Interviewer: What are we starting from?

Designer: The target is an Immunity protein 35 domain-containing protein from Streptomyces, possibly just one domain of it: MEARDVTTERREEAEPEFRDERHFGLLVYRPASAAAVFRGTPPLEDLDVDDTLVVRDILFSDLWRISSWNDLGPVHLRRAAPPERAELEGRLGEIRAGHEIYLLEAGSVETYVIAGGVTWADYELESPLRDSPLLERAADRRPPVDGVIRYGR

The starting design is a 90-residue minibinder: NIRIIIDQLDDDTTVIRFGDHELVVFKNEDGAFKFTVDDELIFFENGITIYFLEDGEALIKISDDDDRFKLFLNDDGSFKFDFFFLEELQ

Backbone model:
Amino acid sequence: MEARDVTTERREEAEPEFRDERHFGLLVYRPASAAAVFRGTPPLEDLDVDDTLVVRDILFSDLWRISSWNDLGPVHLRRAAPPERAELEGRLGEIRAGHEIYLLEAGSVETYVIAGGVTWADYELESPLRDSPLLERAADRRPPVDGVIRYGR
Amino acid sequence: NIRIIIDQLDDDTTVIRFGDHELVVFKNEDGAFKFTVDDELIFFENGITIYFLEDGEALIKISDDDDRFKLFLNDDGSFKFDFFFLEELQ
Repeated sequence: MEARDVTTERREEAEPEFRDERHFGLLVYRPASAAAVFRGTPPLEDLDVDDTLVVRDILFSDLWRISSWNDLGPVHLRRAAPPERAELEGRLGEIRAGHEIYLLEAGSVETYVIAGGVTWADYELESPLRDSPLLERAADRRPPVDGVIRYGR
Repeated sequence: NIRIIIDQLDDDTTVIRFGDHELVVFKNEDGAFKFTVDDELIFFENGITIYFLEDGEALIKISDDDDRFKLFLNDDGSFKFDFFFLEELQ
């Protein structure tokens, strides 16, 4: 890997399914952009004298609905399976074509997002409340830790 | 732990519930945003950004010019808005 690759970002399509052990919560919502970011931070007991931390930001775009909690702990992101989608449509009404149900499975609590897409990346930040680079213009934002922004539907 | 629901009712109206509180955000025909917090109307000319804090508070950034205020829940269930800039926090 060349050094210049870590100073630029590239976008890579991937399946929106992963497990992450960081402590996730809903960080921010922008109504005008129909966008929301969940952020996973390392456990506080794992932070030492370092002034920085590596977070995972998960951006949901074309957002329709979130049902969540402000602290989820570790998560398993995935799409709802067809029976799960049918169950939610029974409760909420038919979900528009072009939207997916994403689950942020966190222990026993039900957490879901209905959105048009999802984007995620890891960032090294100076504090857990810094703005998400995923909500900044590409020309203005810091590169992700591994140089890659992943996205899926 | 605080339950959060965001529900976009239509292109112009979103309801946000957190804990026992409700924030309704809507866009008028001029492109401005306004919202109510438990029936109190607040008006903005620009979009808003809402940060959810650990203590059940919400920080609302009004515009790109760094005006901010923080929503507090008092012990009696009423709300307090507090405007601040970085210098006022020191």

Every structure and outcome here is a computed prediction, with no binding measured experimentally.

Interviewer: How does it sit?

Designer: It pairs with the target's strands in two places. Binder I2, I4, I6 and Q8 make backbone hydrogen bonds with target N70, S68, I66 and W64, while binder I50 and F52 do so with target Y29 and L27. Several binder side chains gather around target Y29, and binder D7 forms a salt bridge with target R65.

Interviewer: What comes of R to L at position 3 with Q to W at position 8?

Designer: The variant ranks worse than the start. On the binder's first strand, L3 gives up a hydrogen bond to target S67 and rests against S68 and W69. W8 keeps its hold on target W64 and adds Y29 and A34, but binder Y51 loses target L27. This variant cannot separate the two substitutions.

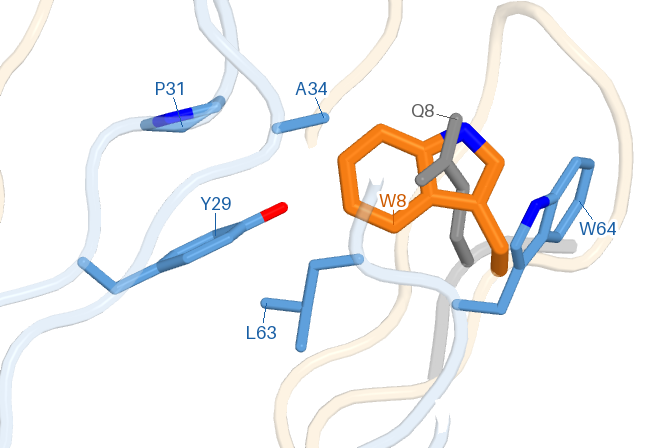
Q to W at position 8 near target Y29, A34 and W64, with the old side chain gray, the new one orange and target residues blue. In every panel, a dashed line is a polar contact in that particular model; only those that persist from model to model count as bonds in the text.

Interviewer: And Q to R at position 8, alone?

Designer: Predicted binding is stronger, making this the running best. Arginine retains the contacts with target W64, adding a salt bridge to D62 and a hydrogen bond to the L63 backbone. Its long, positive side chain seems well matched to that acidic spot.

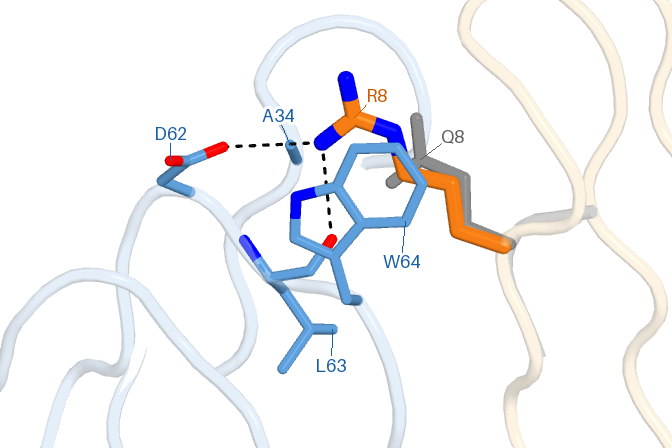
Q to R at position 8, with target D62, L63 and W64.

Interviewer: What about R to L at position 3 by itself?

Designer: It is predicted to be tolerated, ranking about level, and is not kept. Leucine again trades the hydrogen bond to target S67 for contact with S68, and still touches W69. That suggests tryptophan was the liability in the earlier pair.

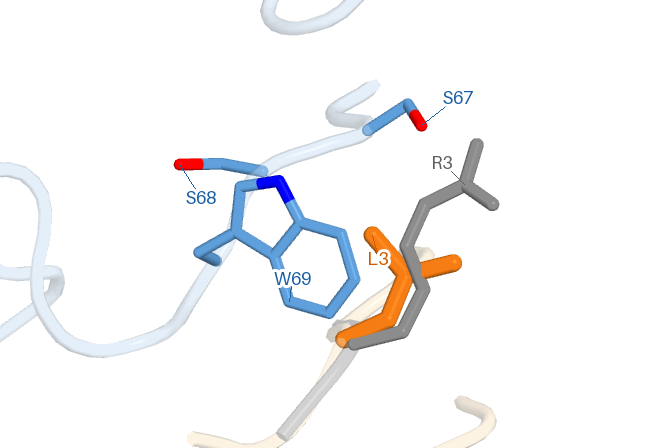
R to L at position 3, with target S67, S68 and W69.

Interviewer: L to P at position 89?

Designer: The ranking is essentially unchanged, so leucine stays. This loop residue only grazes target S127, L129 and R130, and proline makes no lasting contact, so there seems little to lose.

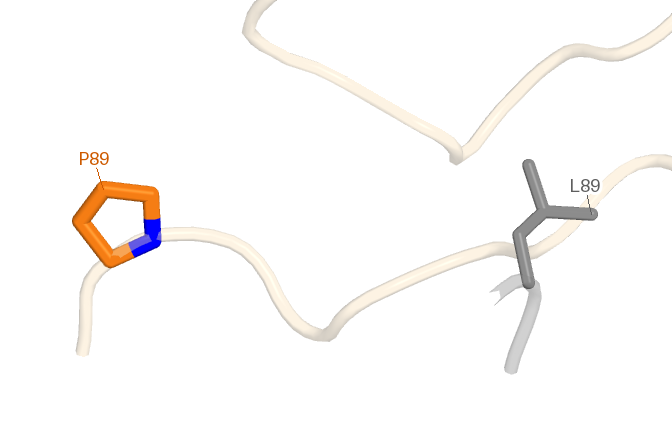
L to P at position 89, with the old binder laid onto the new pose and no target residue near enough to draw.

Interviewer: L to Y at position 53, with F to Y at position 79?

Designer: That variant is superior by the score, and both substitutions carry forward. Strand residue L53 hardly reaches target N70, whereas tyrosine lays its ring against target L129. Position 79 stays clear of the target either way. The new hydrophobic contact may outweigh a lost salt bridge between binder K61 and target D131, though neither substitution is isolated.

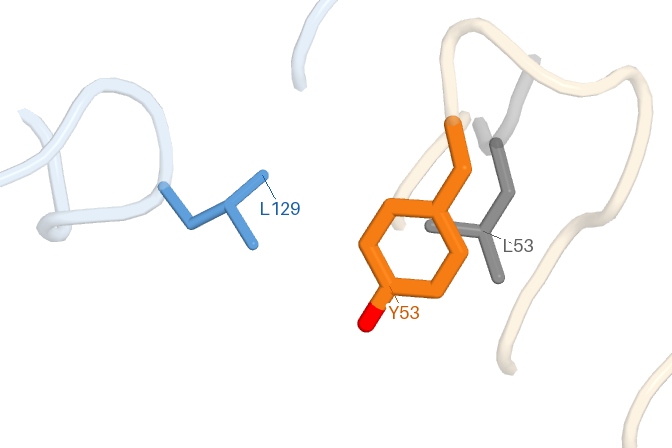
L to Y at position 53, with target L129.

Interviewer: D to E at position 11?

Designer: It ranks about the same and is set aside. Aspartate in this loop brushes target W64 and R96; glutamate, longer but equally charged, brushes only W64.

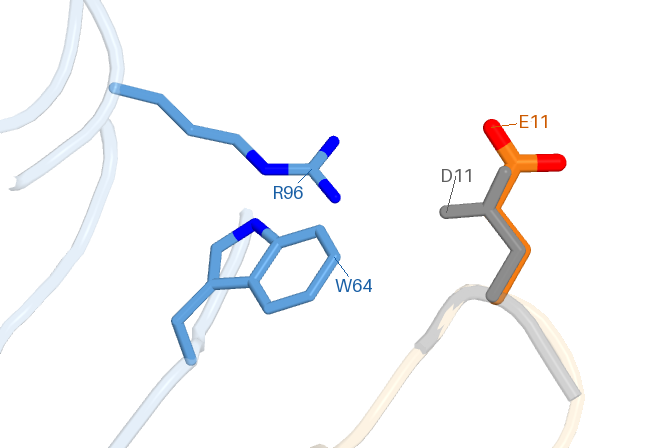
D to E at position 11, with target W64 and R96.

Interviewer: Suppose D to E at position 11 comes with D to M at position 64?

Designer: The pair is predicted to bind more weakly. Both loop positions lose their faint contacts, including that of binder D64 with target R30. Since E11 alone is neutral, suspicion falls on methionine, perhaps because it removes a negative charge near an arginine.

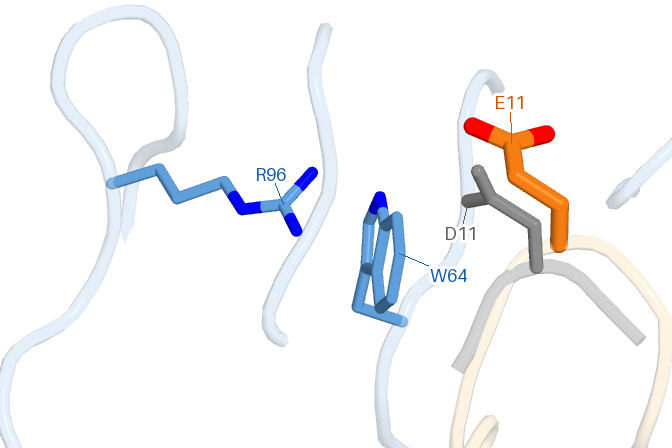
D to E at position 11 in the paired variant, with target W64 and R96.

Interviewer: I to L at both positions 2 and 50?

Designer: This ranks far worse. Loop residue L2 keeps isoleucine's contacts with target N70. Strand residue L50 keeps its backbone bond and adds side-chain contact with target Y29 and P31, while binder F52 loses target V28. The neighbouring strand pairing may be disturbed, but either substitution could be responsible.

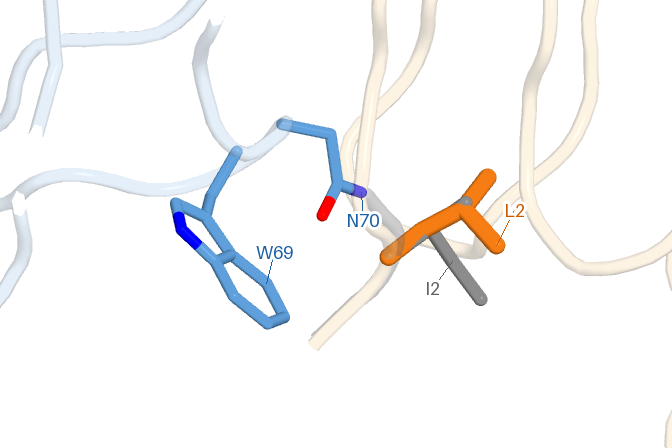
I to L at position 2, with target W69 and N70.

Interviewer: I to M at position 4, plus D to E at position 7?

Designer: The result is inferior by the score. In the running best, I4 touches target L26, W69 and N70; methionine misses W69. E7 preserves the salt bridge to target R65. A flexible chain may fit position 4 less snugly than a branched one, though E7 could also contribute.

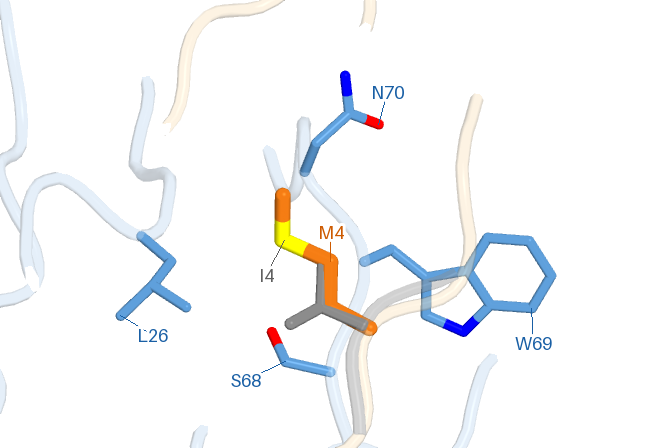
I to M at position 4, with target L26, S68, W69 and N70.

Interviewer: R to V at position 8 and Y to L at position 51?

Designer: Predicted binding is much weaker. Valine holds on to target W64 but cannot make arginine's bonds to D62 and L63. On the other pairing strand, leucine loses tyrosine's contact with target V28. Both losses plausibly matter.

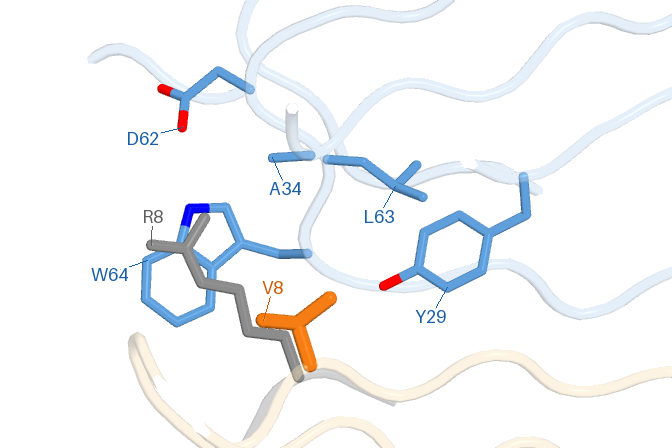
R to V at position 8, with target D62, L63 and W64.

Interviewer: I to H at position 2, with I to Y at position 6?

Designer: Together they are predicted to be very damaging. H2 keeps its hydrogen bonds to target N70 but no longer nestles against it. Y6 extends beyond target Y29 and I66 to L63, W64 and R65, and hydrogen bonds to Y29. Yet binder F52 loses its backbone bond to target L27, so the larger ring may be prying the second pairing apart.

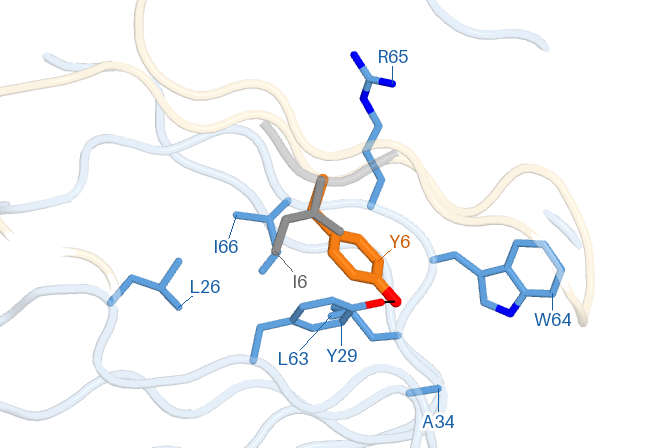
I to Y at position 6, with target Y29 and L63 through I66.

Interviewer: What does I to F at position 50 do alone?

Designer: It ranks worse. Like leucine, phenylalanine keeps the backbone bond and gains contact with target Y29 and P31, while binder F52 loses target V28. Extra contact here seems to come at a neighbour's expense.

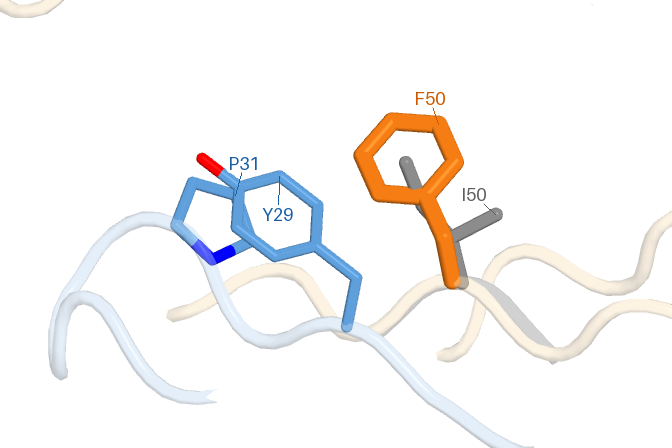
I to F at position 50, with target Y29 and P31.

Interviewer: N to S at position 1, and E to S at position 57?

Designer: This variant is predicted to bind more tightly and becomes the running best. At the binder's tip, serine still touches target W69 but drops asparagine's contacts with D71. Position 57 has no stable contact before or after, and binder I5 now meets target S67. These contacts don't clearly explain the gain.

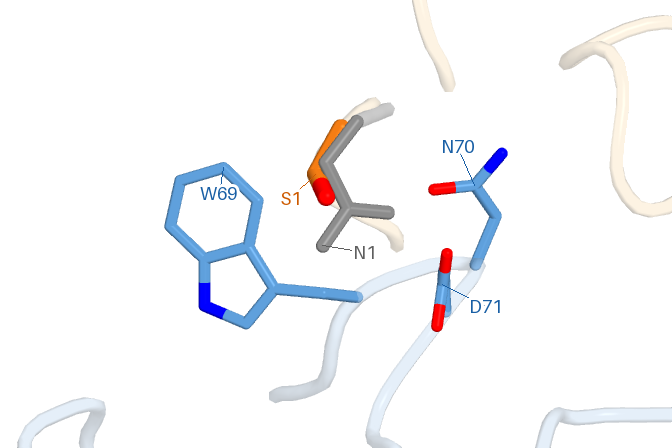
N to S at position 1, with target W69, N70 and D71.

Interviewer: V to L at position 37 with I to V at position 50?

Designer: That ranks far below the running best. Strand position 37 stays off the target, and V50 keeps the backbone bond to target Y29. Binder I4 and I5 lose target W69 and S67, respectively. Altered packing within the binder is possible, but the contacts leave the cause open.

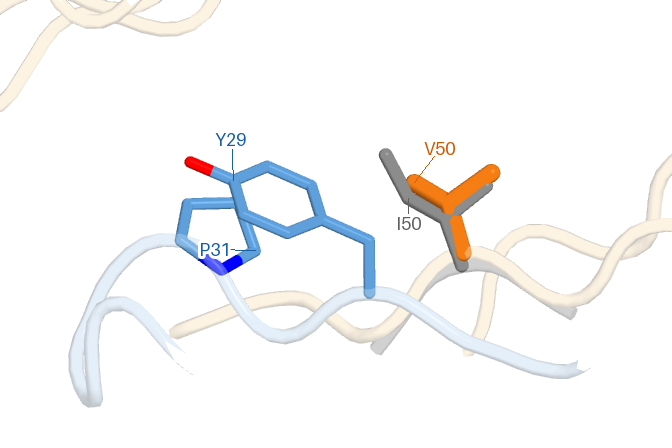
I to V at position 50, with target Y29 and P31.

Interviewer: I to L at position 4, and D to V at position 10?

Designer: Predicted binding is far weaker. L4 retains target L26 and the backbone bond to S68, but loses W69 and N70. Position 10 stays marginal, skimming target W64 and now R96. As with methionine, isoleucine's shape may be missed, though again a second substitution clouds the reading.

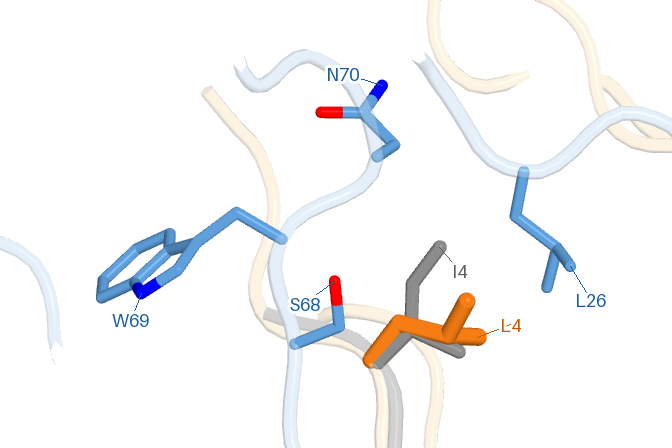
I to L at position 4, with target L26, S68, W69 and N70.

Interviewer: I to V at position 50, with Y to K at position 51?

Designer: The variant is markedly inferior by the score. V50 keeps its backbone bond. Lysine still touches target V28, turns tyrosine's hydrogen bond with D131 into a salt bridge, and bonds to the L129 backbone. Binder I4 loses target W69, as in the other V50 variant, so valine may be at fault, or the aromatic ring may be missed.

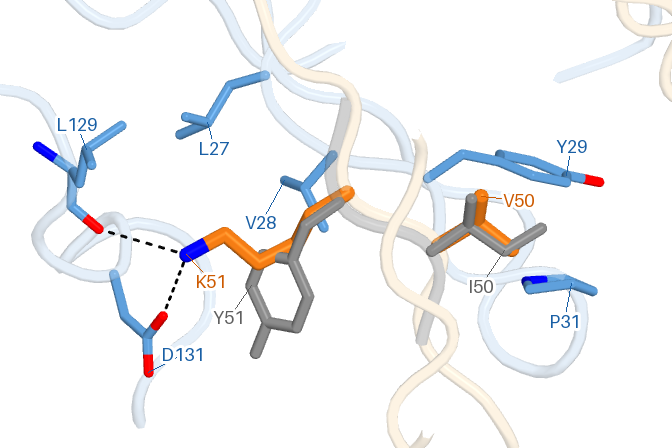
Y to K at position 51 and I to V at position 50, with target V28, Y29, L129 and D131.

Interviewer: Which design comes out best overall?

Designer: The one carrying S1, R8, Y53, S57 and Y79. It ranks far better than the start, with a confidently predicted interface: SIRIIIDRLDDDTTVIRFGDHELVVFKNEDGAFKFTVDDELIFFENGITIYFYEDGSALIKISDDDDRFKLFLNDDGSYKFDFFFLEELQ

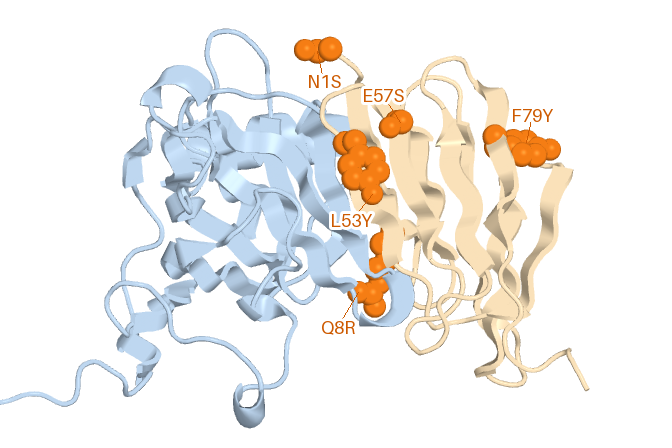
The final complex, target pale blue and binder pale orange, with side chains that differ from the start as orange spheres.

Interviewer: So what does this target want from a binder?

Designer: The predictions favor two backbone pairings: binder positions 2 to 8 along target W64 to N70, and 50 to 52 along target L27 to Y29. They favor arginine at 8 for target D62, the only gain traced to a single substitution. The best design also has an acid at 7 facing target R65, tyrosine at 51 for V28 and D131, and tyrosine at 53 for L129. Positions 3, 11 and 89 tolerate the replacements tried.

Isoleucine looks preferable at 2, 4, 6 and 50, though most of that evidence comes from paired substitutions. Avoid large rings at 6, 8 and 50, where added contacts accompany losses elsewhere and weaker predicted binding.